The target was a bacterial LytTR family transcriptional regulator.

Target sequence: MHSQYCTSGKIPGKVFIKDGERCWIVNPDEIFLLESERNYSRVYFQNNKPLVYKSLIAVEGRIDPSKFVRVNRRQIINLDFIKSTRMSPDSSMILILQNGATVEVSRRNVQRLKSVLSF

Starting nanobody, numbered sequentially along the chain: QVQLVESGGGLVQSGDSLRLSCTASGRLSDFYLAGWYRQAPGKRRELVADIGVQGDTIYADSVKGRFTISRDNTKDTVYLQMNSLKPEDTAVYYCNAQKSGEEPDYWGKGTQVTVSS

Predicted structure:
Amino acid sequence: MHSQYCTSGKIPGKVFIKDGERCWIVNPDEIFLLESERNYSRVYFQNNKPLVYKSLIAVEGRIDPSKFVRVNRRQIINLDFIKSTRMSPDSSMILILQNGATVEVSRRNVQRLKSVLSF
Amino acid sequence: QVQLVESGGGLVQSGDSLRLSCTASGRLSDFYLAGWYRQAPGKRRELVADIGVQGDTIYADSVKGRFTISRDNTKDTVYLQMNSLKPEDTAVYYCNAQKSGEEPDYWGKGTQVTVSS
């Protein structure tokens, strides 16, 4: 099996995402959602959602903070994929992503997100 | 299970400084958020400050400019430097930390800070 052919750092501007025997070479700008799943992170891009053995905290330390933002204890989103926003009754914020998915921004993270999105 | 232990509280005079420490029995770097809350007698527990994985901080309006939160993952410790203390800062100060996922928040037992006029 060729699980070892997926190595990082060989293609400028791309990341290697490995899930078992499968490997993707991904433009980070195509990743729209990162989600905590126990000791793993689920990485969403296009129609794929591989599970990588790296905690969301570890992933957060390695991604571009100008393009990605932590929105709650389970999820990091790509700012370029936000379609719209609205406020929830408890003063948290709801994001609607380009693919129609909804993501709740915890109250702690609302002010940070507003400052990033402000015009 | 991770325990959070606060230290550094005490009785000080108005205008004094105090530094609180919160040490985790596990790796503090496993927490996406760590911070300090306080509760004065007869009042609700309120956020004082927190600090995220990338060093981003939030402060309550009542402490902005006077308090500074920091963390040292090599010592598994979160600090709250409290300057220009006022009698209204008197409270029990609690350390709080949150992991990614759906785990409950972790809380310390609290440390008393009393500021006399």

All structures and outcomes described here were computed, not measured, and may not reflect real binding.

## Round 1: Asp56→Val

Asp56, in the binder's CDR2, formed salt bridges with target Arg108 and Arg112. The Asp56→Val variant, set against the starting design, was predicted to be a weaker binder. It had no reliable pose, but valine probably lacked the polarity to suit these arginines.

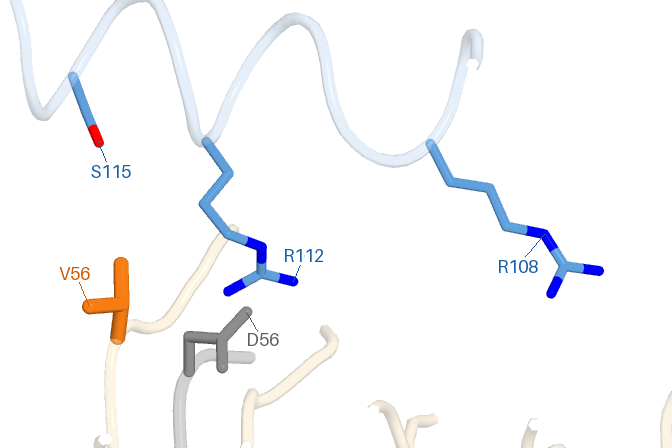
Asp56→Val by target Arg108, Arg112 and Ser115, with the old side chain gray, the new one orange and target residues blue. In every panel, a dashed line is a polar contact in that particular model; the text goes by what most predictions agree on, which may be fewer bonds.

## Round 2: Gly52→Thr

Gly52 in CDR2 only grazed target Arg108. Taken on its own, Gly52→Thr appeared to disfavor binding in the prediction. The binder could not be placed with confidence; a branched side chain may have crowded the loop.

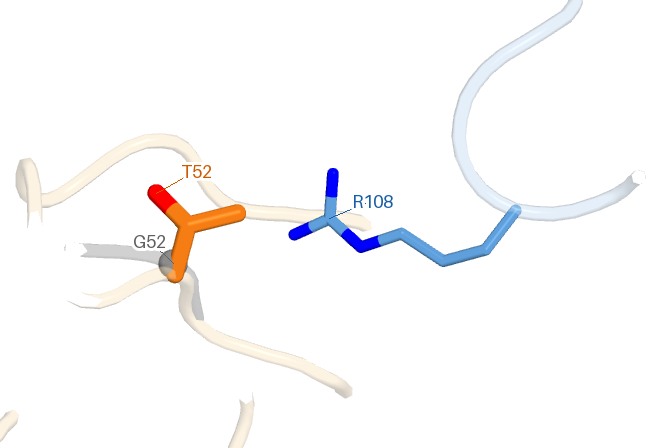
Gly52→Thr near target Arg108, overlaid on the earlier pose.

## Round 3: Asp30→Met, Asp50→Trp and Gly101→Trp

Asp30 in CDR1 brushed target Ile57, Asp50 in CDR2 made a salt bridge with target Arg108, and Gly101 in CDR3 hydrogen-bonded to the backbone of target Arg73. Once all three swaps were introduced, predicted binding became weaker. No dependable pose emerged. Lost charge or tryptophan bulk could have been responsible, but no single swap could be blamed.

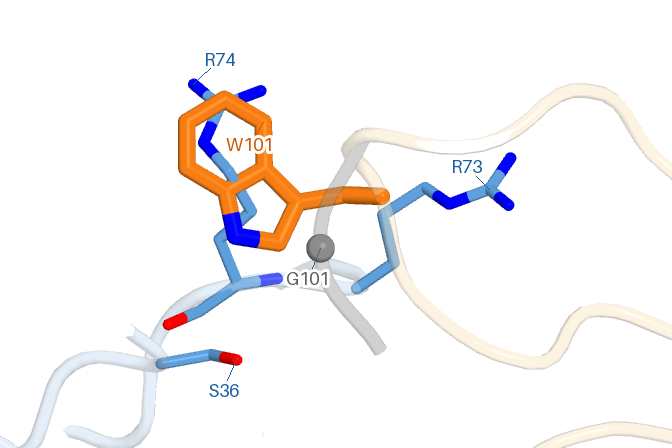
Gly101→Trp near target Ser36, Arg73 and Arg74, overlaid on the earlier pose.

## Round 4: Leu33→Phe

Leu33 in CDR1 rested against target Arg108. In the Leu33→Phe variant, the binder's modelled hold on the target was weaker. Its contacts were uncertain, though the rigid ring may have been too large for the space beside the arginine.

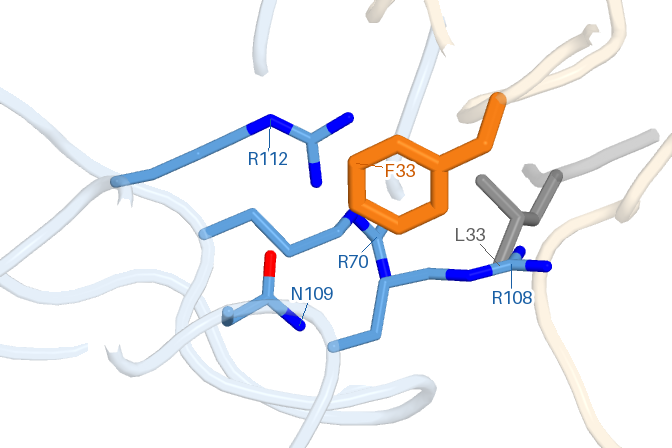
Leu33→Phe with target Arg70, Arg108, Asn109 and Arg112.

## Round 5: Tyr32→Leu

Tyr32 in CDR1 lay against target Arg70 and Arg73. The prediction marked Tyr32→Leu as affinity-reducing and left the pose unresolved. Aromatic rings can stack with arginine's flat, charged end, an interaction that leucine probably could not replace.

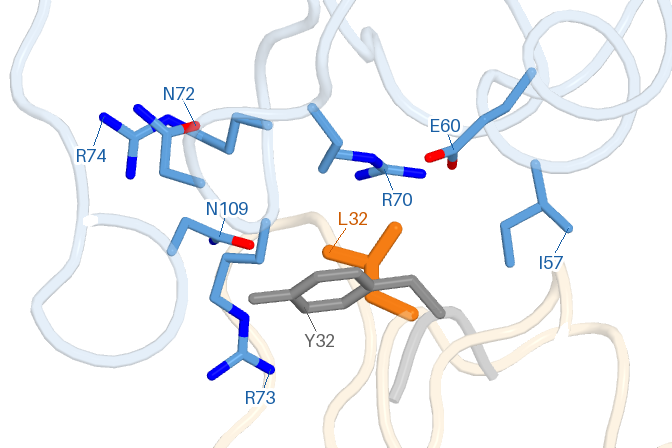
Tyr32→Leu near target Ile57, Arg70, Arg73 and Asn109, overlaid on the earlier pose.

## Round 6: Asp50→Lys

The binder's Asp50 sat against target Arg108 and paired with its charge. Under Asp50→Lys, the interface was expected to become weaker. There was no trustworthy pose, but reversing the charge likely turned attraction into repulsion. The starting design remained the running best.

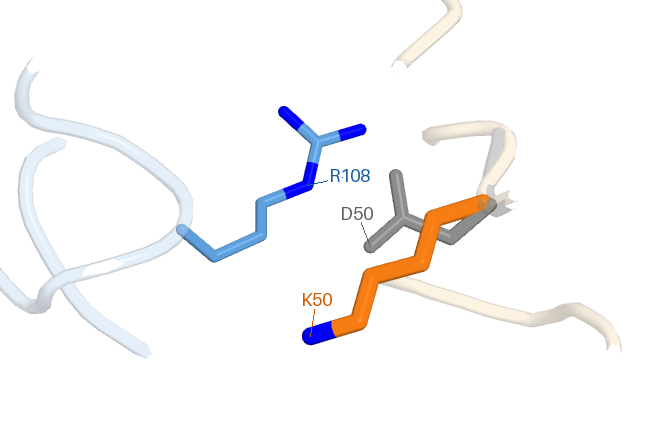
Asp50→Lys near target Arg108, overlaid on the earlier pose.

## Round 7: Leu33→Ile

The binder's Leu33, which leaned on target Arg108, was swapped for its isomer. The Leu33→Ile variant, set against the running best, was predicted to be a far stronger binder and took its place.

Ile33 still met Arg108, but contacts shifted elsewhere. Binder Gln54 gained a hydrogen bond to the backbone of target Ile63 and contact with target Pro65, while binder Ile58 left target Arg108 for Gln111. Binder Asp56 lost its salt bridge to Arg108, and binder Lys99 its backbone hydrogen bond to target Arg73. Branching nearer the backbone may have seated the whole binder more favorably.

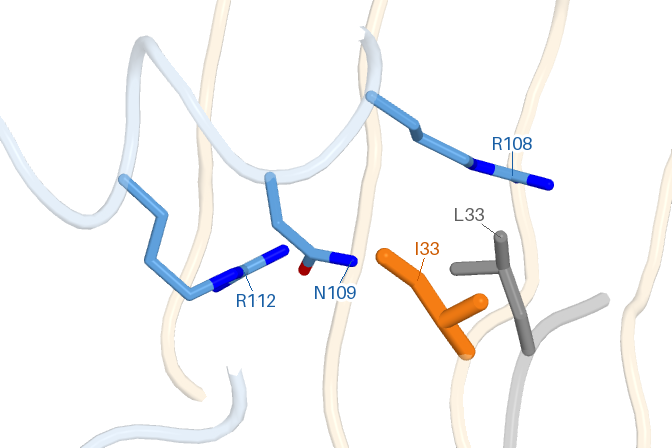
Leu33→Ile with target Arg108, Asn109 and Arg112.

## Round 8: Phe31→Tyr

Phe31 in CDR1 made only glancing contact with target Ile57. Taken on its own, Phe31→Tyr appeared to disfavor modelled binding. Tyrosine touched Ile57 just as lightly, so the contacts did not explain the decline.

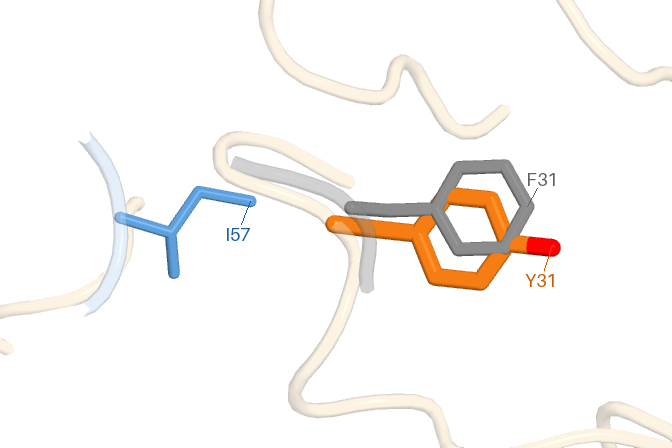
Phe31→Tyr beside target Ile57.

## Round 9: Ser29→Pro

Ser29 in CDR1 scarcely reached target Ile57. Once Ser29→Pro was introduced, the nanobody became a weaker binder in the prediction. Proline stayed at the margin, but binder Gln54 lost its hydrogen bond to the backbone of target Ile63. A stiffer CDR1 may have shifted the neighboring loop.

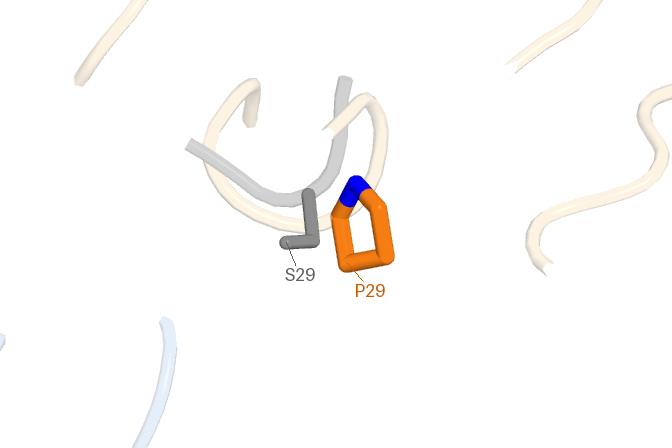
Ser29→Pro, with no target residue close enough to be drawn.

## Round 10: Glu102→Gly

In the running best, Glu102 in CDR3 only skimmed target Arg73 and Arg74. In the Glu102→Gly variant, the binder's predicted hold was far weaker, with no credible pose. Such light contacts did not account for so large a loss. Glutamate may have attracted the arginines at a distance, or glycine may have loosened the loop.

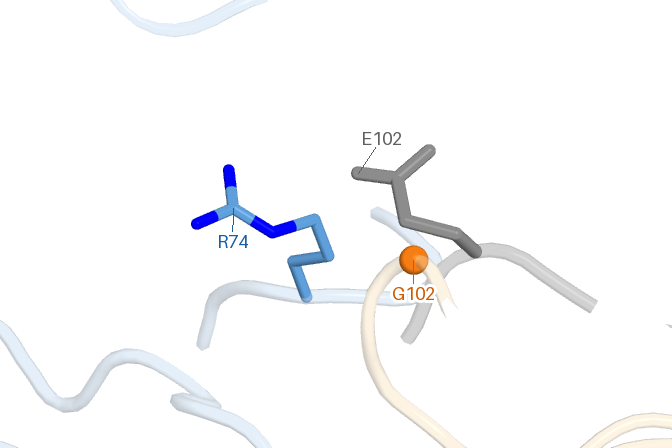
Glu102→Gly beside target Arg74.

## Round 11: Gly101→His

The binder's Gly101 was hydrogen-bonded to target Arg73, backbone to backbone. Gly101→His was computed to be strongly affinity-reducing. The pose was uncertain, but so close an approach probably left little room for a side chain, which would also fit the tryptophan variant of round 3.

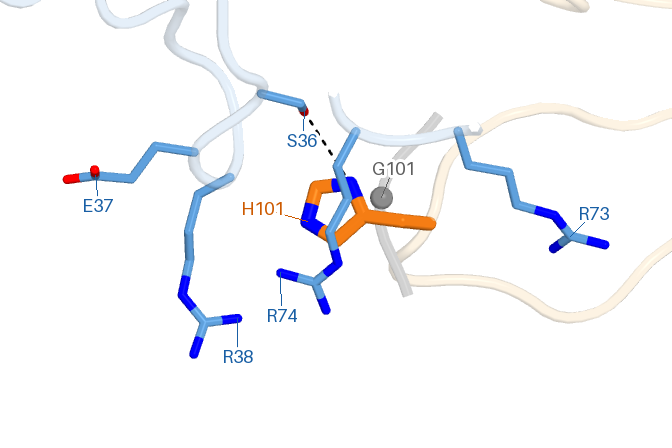
Gly101→His with target Ser36, Glu37, Arg38, Arg73 and Arg74.

## Round 12: Gly35→Asp

Gly35 in CDR1 had marginal contact with target Arg108. Under Gly35→Asp, the interface was expected to become much weaker, and no reliable placement was found. Although an acid could in principle pair with the arginine, this position may have been too enclosed for a charged side chain.

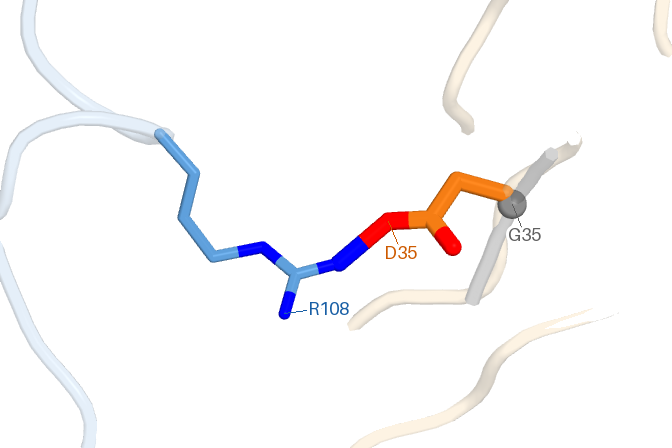
Gly35→Asp beside target Arg108.

## Round 13: Asp56→Thr

The binder's Asp56 now lay against target Arg112 and formed a salt bridge with it. The Asp56→Thr variant, set against the running best, was predicted to bind more weakly. Threonine hydrogen-bonded to Arg112 through its side chain and backbone, which apparently did not make up for the lost charge in this setting.

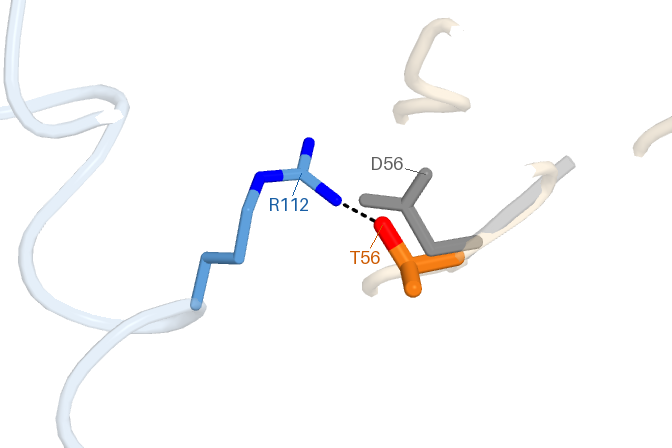
Asp56→Thr beside target Arg112.

## Round 14: Ile58→Leu

Ile58 in CDR2 nestled against target Gln111 and Arg112. Taken on its own, Ile58→Leu appeared to disfavor predicted binding sharply. The new contacts could not be established. As the two residues are equal in size, isoleucine's branching next to the backbone was probably what mattered. The running best still carried only Leu33→Ile.

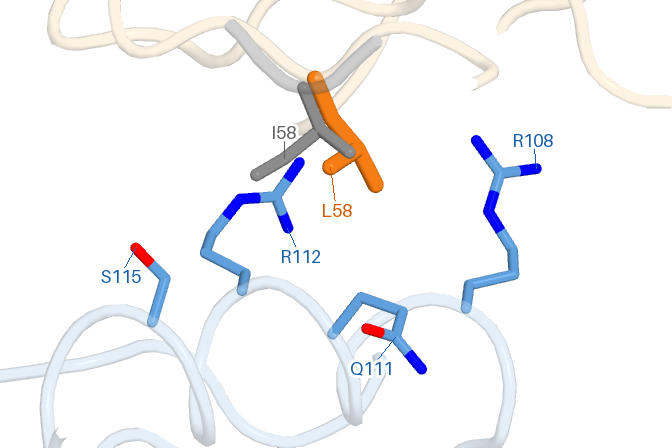
Ile58→Leu with target Arg108, Gln111, Arg112 and Ser115.

## Round 15: Ser100→Asp

Ser100 in CDR3 hydrogen-bonded to target Arg70. Once Ser100→Asp was introduced, the nanobody became a tighter binder in the prediction, and the swap was carried forward. Aspartate formed a salt bridge with Arg70, settled against target Leu56 and Ile57, and hydrogen-bonded to their backbone. Its carboxylate likely suited a site offering both a positive charge and the backbone amides at the start of a helix.

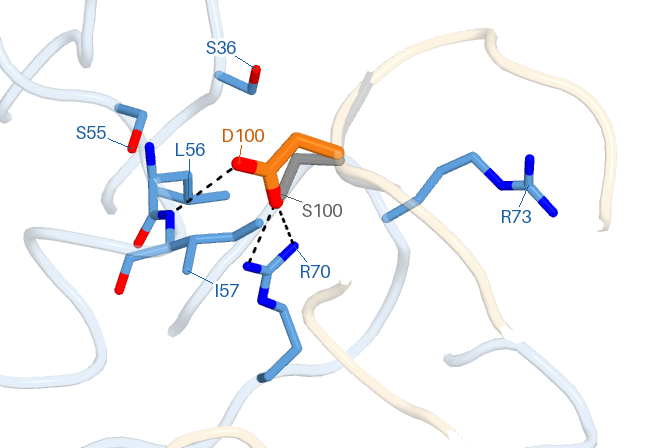
Ser100→Asp with target Leu56, Ile57, Arg70 and their neighbors.

## Round 16: Ser29→Ile, Asp50→Leu and Gln54→Asn

Binder Ser29 grazed target Ile57, and binder Asp50 paired with target Arg108. Gln54 in CDR2 hydrogen-bonded to the backbone of target Glu60 and Ile63 and rested on Pro65. In the triple variant, the binder's modelled hold was far weaker, and its pose was unresolved. Leucine could not form the salt bridge and asparagine may have been too short to reach the target backbone, but the effects were not separable.

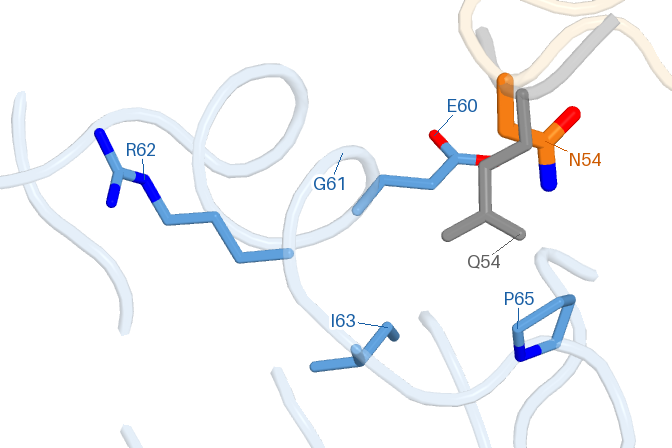
Gln54→Asn near target Glu60, Ile63 and Pro65, overlaid on the earlier pose.

## Round 17: Gln98→Glu

Gln98 in CDR3 lightly touched target Arg73 and Arg108. The prediction marked Gln98→Glu as roughly affinity-neutral, so the running best was unchanged. Glutamate formed salt bridges with both arginines, while binder Asp105 lost its own to Arg73. The gain and loss may have cancelled.

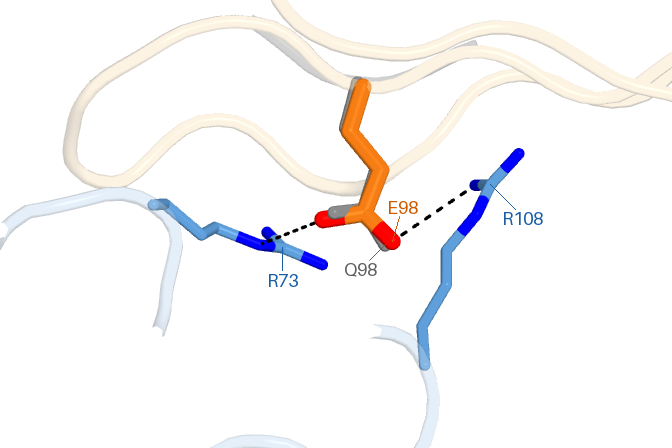
Gln98→Glu with target Arg73 and Arg108.

## Round 18: Asp56→Ser, Ile58→Val and Gln98→Glu

Binder Asp56 paired with target Arg112, binder Ile58 lay against target Gln111 and Arg112, and binder Gln98 brushed target Arg73 and Arg108. Under these three swaps, the interface was expected to become stronger, and the variant became the running best.

Ser56 hydrogen-bonded to Arg112, Val58 kept isoleucine's partners, and Glu98 formed salt bridges with Arg73 and Arg108. Binder Asp50 gained a salt bridge to Arg112 and kept the one to Arg108, though it no longer pressed against that residue. Binder Glu102 lost a salt bridge to target Arg74. The smaller CDR2 side chains may have let the arginines pair differently, but no single swap could be credited.

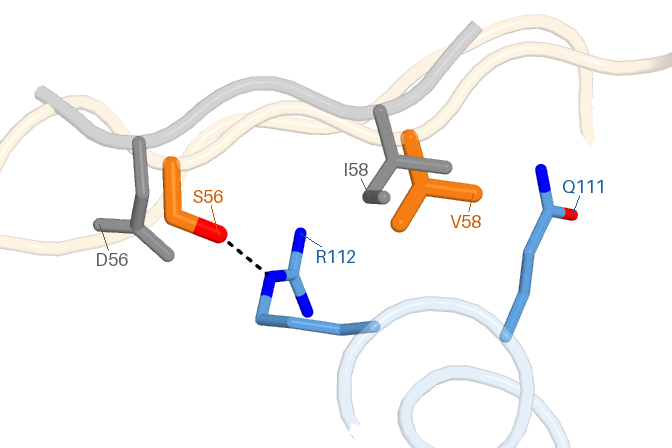
Ile58→Val and Asp56→Ser with target Gln111 and Arg112.

## The resulting design

The round 18 variant was the best overall, carrying Leu33→Ile, Asp56→Ser, Ile58→Val, Gln98→Glu and Ser100→Asp. It was predicted to bind far better than the start, with moderate confidence in its interface.

Final sequence: QVQLVESGGGLVQSGDSLRLSCTASGRLSDFYIAGWYRQAPGKRRELVADIGVQGSTVYADSVKGRFTISRDNTKDTVYLQMNSLKPEDTAVYYCNAEKDGEEPDYWGKGTQVTVSS

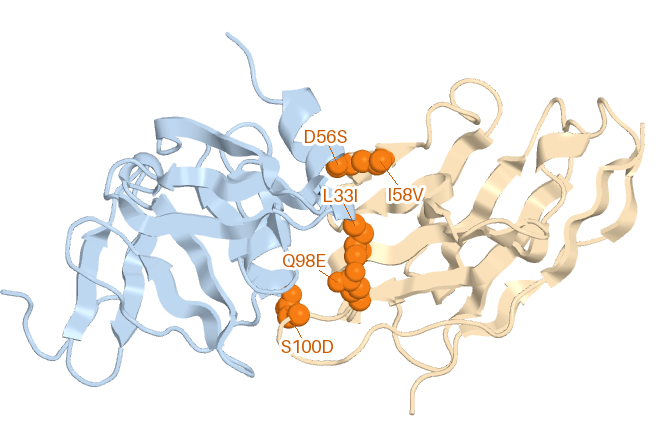
The final complex, with the target pale blue, the binder pale orange and the side chains that differ from the start as orange spheres.

## What the predictions favored

The predictions favored well-placed acids against this arginine-rich surface. Binder Asp50 paired with target Arg108 and Arg112, binder Glu98 with target Arg73 and Arg108, and binder Asp105 with Arg73. The clearest gain from an acid came at binder position 100, where aspartate engaged both target Arg70 and the nearby backbone. Charge alone was insufficient: Glu98 by itself made little difference, and aspartate at binder position 35 was strongly disfavored.

Shape also mattered. The favored binder had aliphatic side chains branched next to the backbone, with isoleucine at 33 and isoleucine or valine at 58. It kept aromatic Tyr32 against target Arg70 and Arg73, and Gln54 reaching the target backbone, although Gln54 was never varied alone. Position 56 suited aspartate, or serine when accompanied by Val58 and Glu98.

The predictions argued against adding bulk at the binder's Gly35, Gly52 or Gly101, placing a positive charge at 50, or using phenylalanine at 33 or leucine at 58. They also disfavored proline at 29, tyrosine at 31 and especially glycine at 102, so light contact with the target did not mean that a position was free to change.